A protein surface that mixes charged side chains, nonpolar patches and an exposed strand poses a problem of balance: a binder must cover the nonpolar parts while compensating every polar group it takes out of water. The site considered here, on the Regulator of RpoS from Flavobacterium, was such a surface, and the binder was a nanobody. All structures and effects on binding were computed rather than measured.

The target sequence, possibly one domain of the protein, was: MKFNNVFVVDDDKIHHFIIRKLLESNDIAIEPVFFENGLDAINDLKEKINNGDILPDLILLDINMPVLDGWQFLEEYIGLRIKTTQQIVIHIISSSDSRIDIERAESYKDIVGNYFVKPMTSDAIKSIFLS

The starting nanobody was: EVQLLESGGGEVQPGGSLRLSCAASGFTFSSNEMHWYRQAPGKQREWVSTIDTGGDTDYASSVKGRFTISRDNAKNTLYLQMSSLRAEDTAVYYCAKYDIDRVTGEVIWYWGQGTLVTVKP

Structure prediction before any mutation:
Amino acid sequence: MKFNNVFVVDDDKIHHFIIRKLLESNDIAIEPVFFENGLDAINDLKEKINNGDILPDLILLDINMPVLDGWQFLEEYIGLRIKTTQQIVIHIISSSDSRIDIERAESYKDIVGNYFVKPMTSDAIKSIFLS
Amino acid sequence: EVQLLESGGGEVQPGGSLRLSCAASGFTFSSNEMHWYRQAPGKQREWVSTIDTGGDTDYASSVKGRFTISRDNAKNTLYLQMSSLRAEDTAVYYCAKYDIDRVTGEVIWYWGQGTLVTVKP
Repeated sequence: MKFNNVFVVDDDKIHHFIIRKLLESNDIAIEPVFFENGLDAINDLKEKINNGDILPDLILLDINMPVLDGWQFLEEYIGLRIKTTQQIVIHIISSSDSRIDIERAESYKDIVGNYFVKPMTSDAIKSIFLS
Repeated sequence: EVQLLESGGGEVQPGGSLRLSCAASGFTFSSNEMHWYRQAPGKQREWVSTIDTGGDTDYASSVKGRFTISRDNAKNTLYLQMSSLRAEDTAVYYCAKYDIDRVTGEVIWYWGQGTLVTVKP
């Protein structure tokens, strides 16, 4: 198993359900921690770093979210990652196929792995978890 | 296989000009949007300019009015004409394109090796 501790940060509860079903149907025995906004996710990371707890090794990050969006999450994370030696893979999962968003995401290549355009598919899950 | 090969970098005085080229092969050049990115020492790679298949162009605010992107589809070549160069333009310049995988939705970027532009202080 390539990843053990997974965050899914996405305000869309239907997408949470879809990811859970896709993991199940592909026999991937991982239960992600789901967050409905970037603020709750970033605060959880801050707590884990402060307490020396184990961090997620994968974050699937939506961009368009209330309270703290995915771009703001990435900016906050840049400040946090210097405080830990643990590596976190971050993939963007977004409904946007716009050139502007895709170009902007590439400017975060030091911390963002890949950009996947929704809908999340079984082949995308396989690419992320089983490759 | 997709190949992108940049050339035309070098040293230049402030206010000077350079023309970068990118020779493309391994894909249908005329059917693809093409991009320039740059990476200054110690900084993240940043978007510079894009030209679409119809020839429409877009630019980062830091270079608008000074840089001109163009393409020659008959020669499979992308260009960046840089003028009024400043010290902050010093960077490795990359030719790039992306595809969106039809099965997975994954954005896949292809990069050249880069060409160094140095603007003397």

Residues were numbered sequentially along each chain, without an antibody scheme. In the starting model, the binder's CDR3 lay along a target strand, with Gly105 and Val107 forming backbone hydrogen bonds to target Val117 and Tyr115, respectively. Framework and CDR residues together covered a target helix bearing Arg99, Ile102, Glu103 and Glu106. Every mutant of the nanobody was compared with its parent, the best design at that point.

Applied to the starting binder, V103I+E106L was predicted to benefit binding. In CDR3, Ile103 retained valine's backbone hydrogen bond to target Thr121 and its contact with Asp123. Leu106 gave up glutamate's hydrogen bond to target Asn114 but still lay against Asn114 and Phe116. Leucine plausibly suited the aromatic ring better than a carboxylate did, although neither mutation was tested alone. This mutant became the parent.

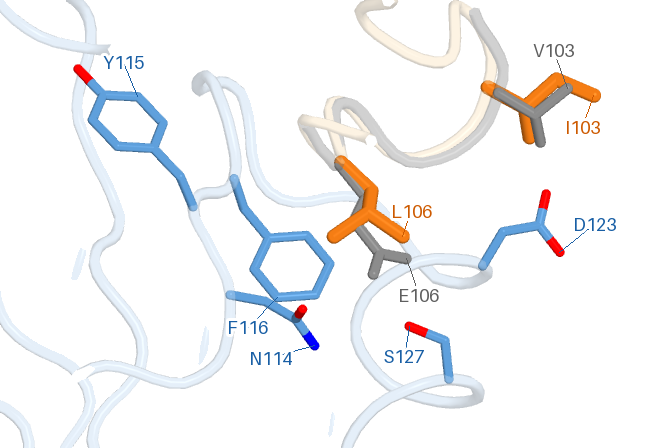
V103I+E106L beside target Asn114, Phe116 and Asp123, with old side chains in gray, new ones in orange and target residues in blue. Throughout, dashed lines are the polar contacts of just the one model drawn; only those that persist from model to model count as bonds in the text.

I103Y+G105Y likely disfavored complex formation. Tyr103 preserved the contacts of isoleucine, while Tyr105 kept the backbone bond to target Val117 and added packing against Val117, Lys118 and Pro119. These contacts did not explain the decline, though replacing a flexible glycine may have strained the loop.

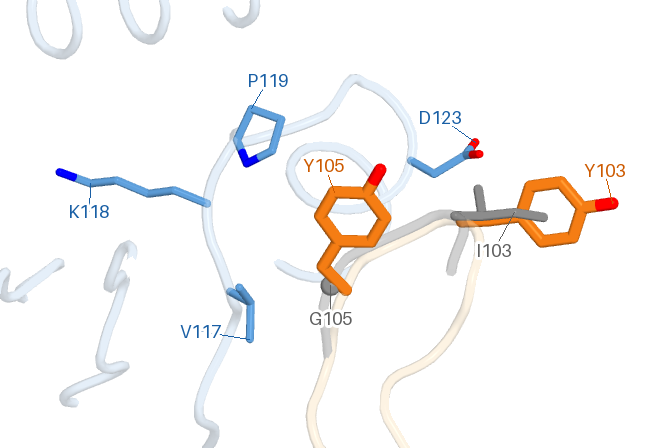
I103Y+G105Y with target Val117, Lys118, Pro119 and Asp123.

After Y98W, the predicted affinity was lower. Tyr98 of CDR3 had rested on target Ile102, and the larger indole also reached target Arg99. The wider contact brought no advantage, and the source of the penalty was unclear.

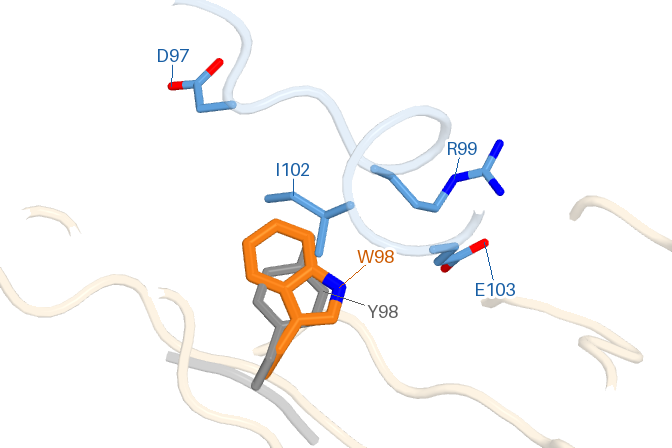
Y98W near target Arg99 and Ile102.

Introducing E33A gave an improvement in modelled binding. Glu33 of CDR1 had formed a salt bridge with target Arg99, which alanine scarcely reached. Binder Asp58 also lost its bridge to that arginine, while binder Tyr98 came into contact with it. Surface salt bridges often barely repay the cost of desolvation, so packing may have served Arg99 better. The mutation was carried forward.

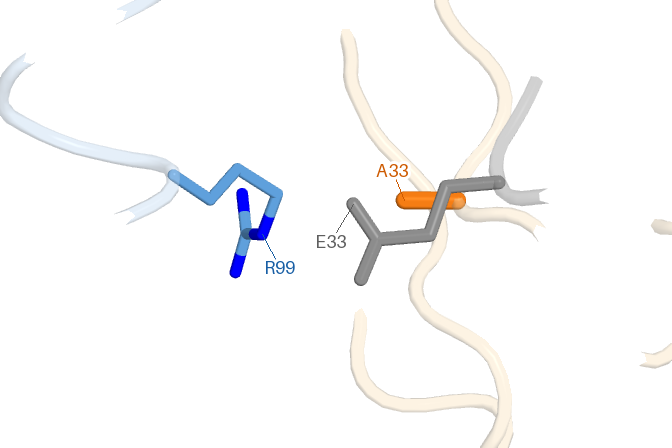
E33A opposite target Arg99.

In this new parent, L106G was predicted to be severely detrimental to binding. Where leucine had covered target Asn114 and Phe116, glycine only grazed Tyr115 and Phe116, and binder Trp109 lost contact with target Glu103. This single mutation suggested that a side chain here was important for covering the strand, stiffening CDR3, or both.

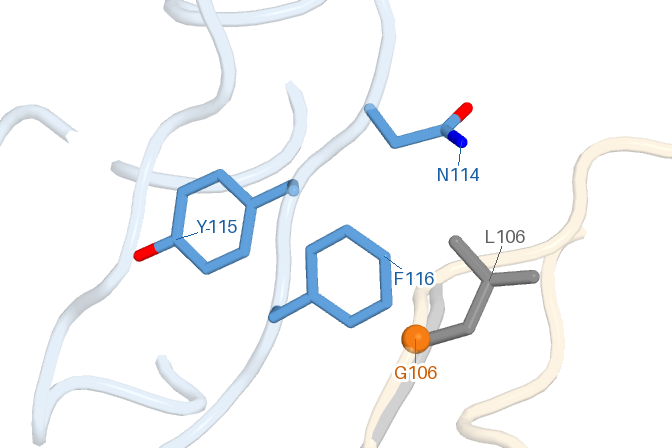
L106G alongside target Asn114, Tyr115 and Phe116.

Y98D+G105W likely disfavored complex formation strongly. The mutant could not be placed reliably on the target, so its contacts were unknown. It exchanged the ring lying against target Arg99 and Ile102 for a short acid, and put the bulkiest side chain on the strand-pairing glycine. Either could have been responsible.

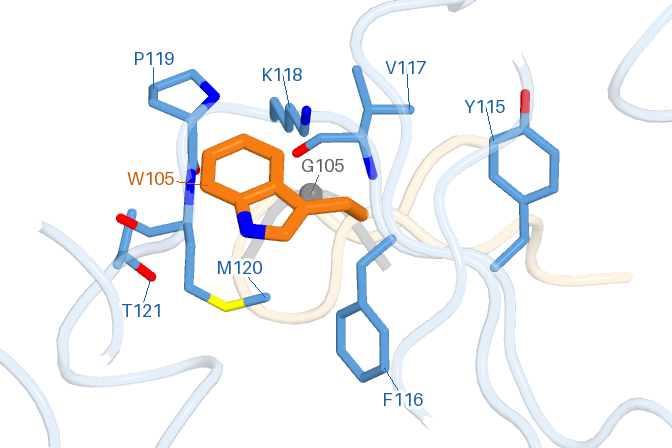
G105W, superimposed on the parent's pose, with the target segment from Tyr115 to Thr121.

After T104I+L106R, the computed affinity was lower. Ile104 met target Asp123 and Ala124 as threonine had, and Arg106 remained on target Asn114 and Phe116, but binder Ile103 lost its backbone bond to target Thr121. That loss and the return of a charge beside Phe116 were both possible causes.

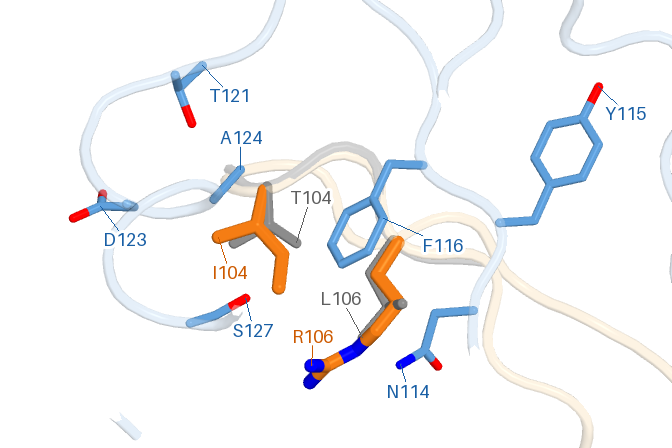
T104I+L106R with target Asn114, Phe116, Thr121, Asp123 and Ala124.

Introducing I100Y+L106V produced a steep decline in predicted binding, and no dependable model of the complex emerged. In the parent, Ile100 of CDR3 touched both Ile102 of the target helix and Val117 of its strand. Tyrosine may have been too large for that junction, or the shorter valine may have covered target Phe116 less well.

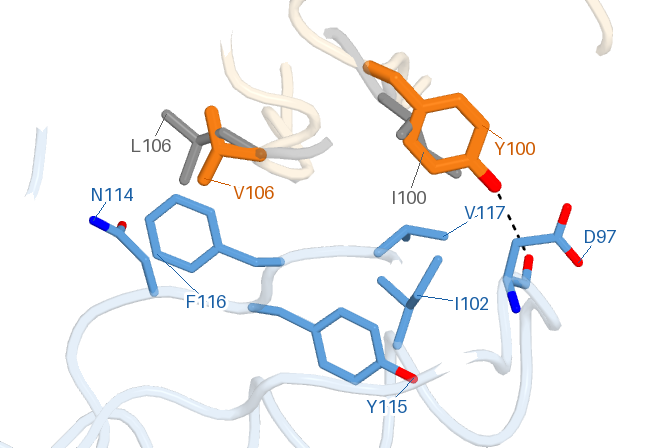
I100Y+L106V near target Ile102, Asn114, Phe116 and Val117.

I100L+V107G was predicted to be highly detrimental to binding, leaving the bound geometry uncertain. Binder Val107 had lain against target Ile102 and Tyr115 while pairing with the latter's backbone. Glycine removed a nonpolar, strand-favoring side chain, a plausible cause, although the altered branching at position 100 could have contributed.

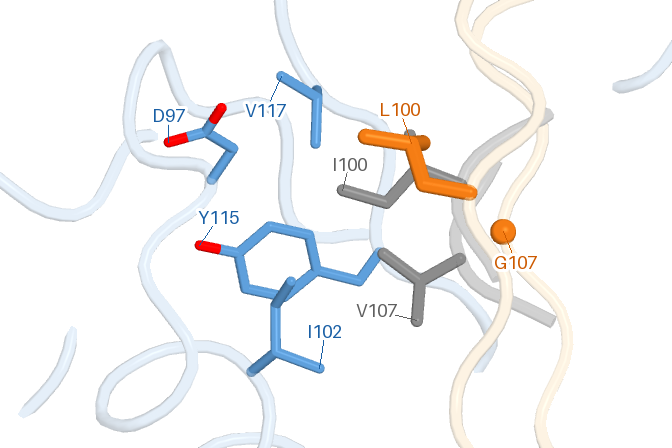
I100L+V107G, overlaid on the parent's pose, with target Ile102, Tyr115 and Val117.

G105S+L106W likely disfavored complex formation by a wide margin. No trustworthy contacts could be assigned. Serine may have disturbed the backbone pairing with target Val117, or tryptophan may have overfilled the place leucine had occupied on target Asn114 and Phe116.

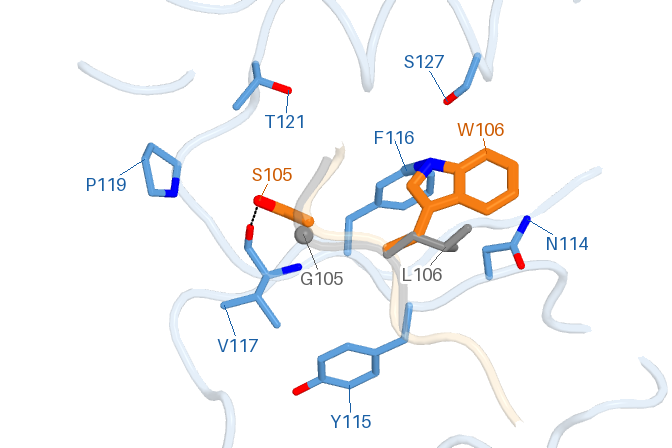
G105S+L106W beside target Asn114, Phe116 and Val117.

After D52T+G105E, the expected affinity was far lower, and the binding mode was unresolved. Asp52 of CDR2 had only brushed target Arg99, whereas Gly105 had bonded directly to target Val117. Suspicion therefore fell on the glycine mutation, although its effect was not isolated.

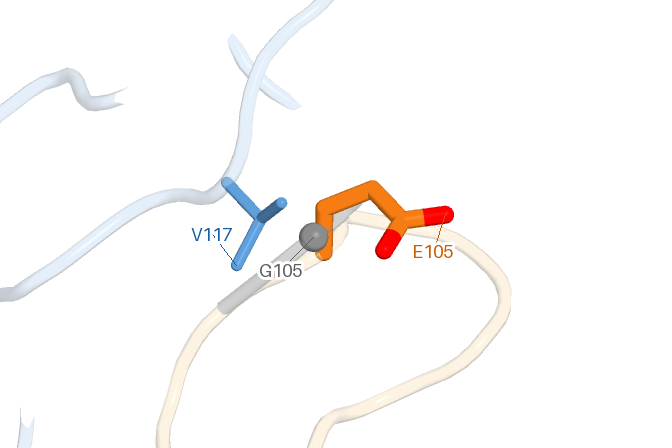
G105E next to target Val117.

Introducing T50V+Y98R brought a large drop in predicted binding, without a credible bound structure. Valine removed the CDR2 hydroxyl that had bonded to target Glu103, and arginine replaced the ring against target Arg99 and Ile102. Repulsion between the arginines, the missing hydrogen bond, or both could have accounted for this.

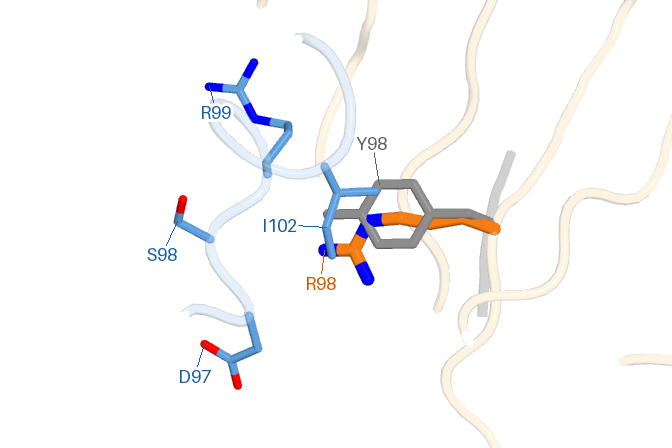
Y98R near target Asp97, Arg99 and Ile102.

Applied to the same parent, T50R+L106I was predicted to be detrimental to binding. Arg50 replaced threonine's hydrogen bond to target Glu103 with a salt bridge, but also lay against the like-charged target Arg99. Ile106 kept leucine's partners. Elsewhere, binder His35 lost contact with target Arg99, as did binder Ile100 with target Ile102, so looser packing on the helix may have outweighed the new ion pair.

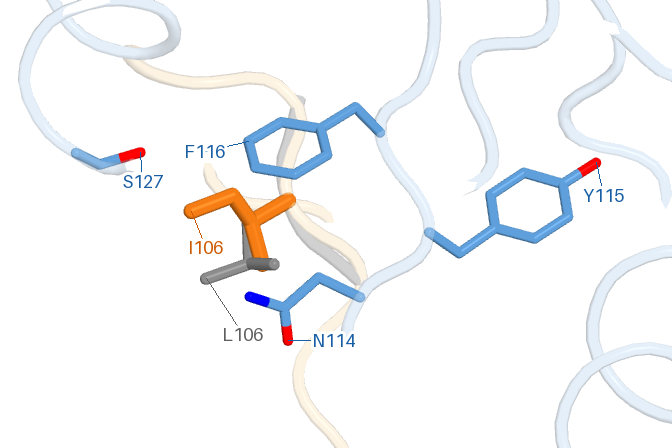
L106I with target Asn114, Tyr115 and Phe116.

H35Y+I103R likely favored complex formation. Like histidine, Tyr35 of CDR1 rested on target Arg99 and Glu103 and hydrogen-bonded to the latter. Arg103 kept the backbone bond to target Thr121 and added a salt bridge to its contact with Asp123. Meanwhile, target Glu103 lost its hydrogen bond from binder Thr50 and its contact with binder Trp109. The charge pairing was a reasonable explanation for the gain, but the larger ring may also have helped. Both mutations passed into the parent.

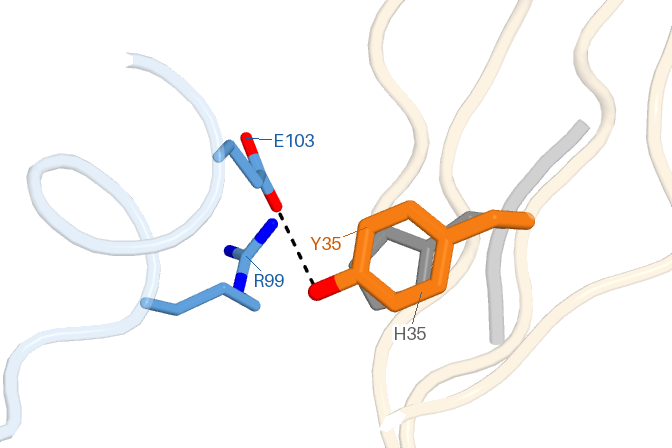
H35Y facing target Arg99 and Glu103.

After Y98E+V107I, the modelled affinity was much lower. Ile107 kept valine's contacts and also reached target Val117, but Glu98 hardly met target Ile102, on which tyrosine had rested. Binder Ile100 lost that residue too, and Tyr35 lost its bond to target Glu103, although binder Trp47 and Thr50 engaged that glutamate. Uncovering Ile102 seemed the likeliest cause, though either mutation could have contributed.

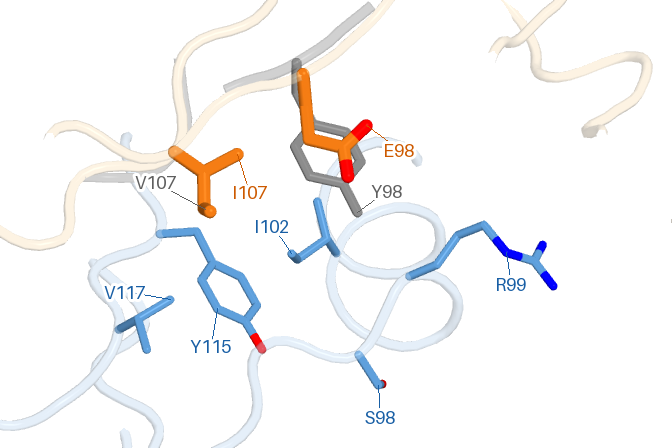
Y98E+V107I with target Arg99, Ile102, Tyr115 and Val117.

Introducing T104I gave essentially no shift in predicted binding. Isoleucine retained the contacts with target Asp123 and Ala124. Binder Arg103 lost its backbone bond to target Thr121, perhaps offset by a new salt bridge between binder Arg102 and target Asp97. This pointed to arginine as the costlier part of T104I+L106R, although the parents differed. The mutation was not retained.

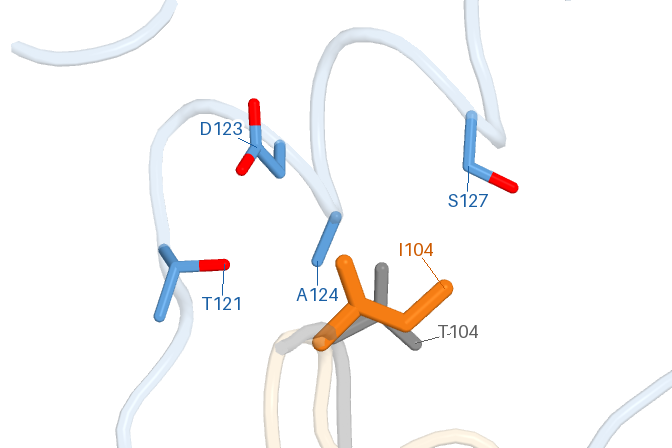
T104I beside target Thr121, Asp123 and Ala124.

The best design overall carried E33A+H35Y+V103R+E106L and was predicted to bind far better than the starting nanobody, with a confidently modelled interface.

Its sequence was: EVQLLESGGGEVQPGGSLRLSCAASGFTFSSNAMYWYRQAPGKQREWVSTIDTGGDTDYASSVKGRFTISRDNAKNTLYLQMSSLRAEDTAVYYCAKYDIDRRTGLVIWYWGQGTLVTVKP

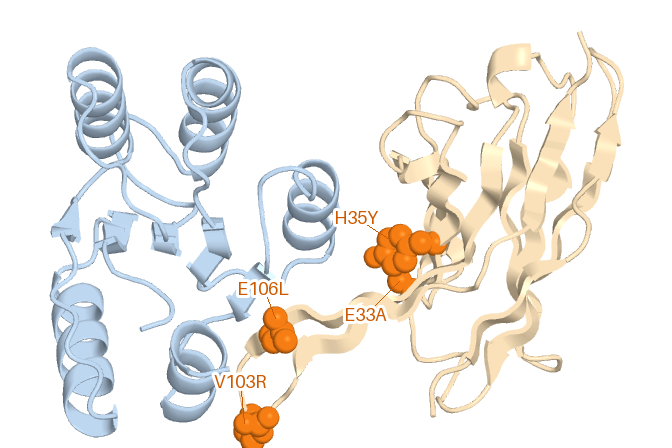
The final complex, with the target in pale blue, the binder in pale orange and side chains that differ from the start as orange spheres.

Taken together, the predictions favored a CDR3 that paired with the target strand and covered the nonpolar surface around it. This meant glycine at binder position 105, leucine at 106 over target Phe116, and Tyr98, Ile100 and Val107 gathered around target Ile102. Along the target helix, they favored a small, uncharged residue at binder position 33 near Arg99 and a hydrogen-bonding ring at 35 facing Glu103. Binder Tyr37, Trp109 and Trp111 surrounded target Glu106 but were never varied. Opposite target Asp123, the preferred design offered arginine at 103, while 104 accepted threonine or isoleucine.

The predictions disfavored removing the side chain at binder position 106. They also disfavored every mutant that replaced Gly105, Tyr98, Ile100, Val107 or Thr50, although most of that evidence came from paired mutations. Added bulk or an extra salt bridge did not by itself ensure better predicted binding, and the favored changes were those that left the strand pairing and nonpolar packing intact.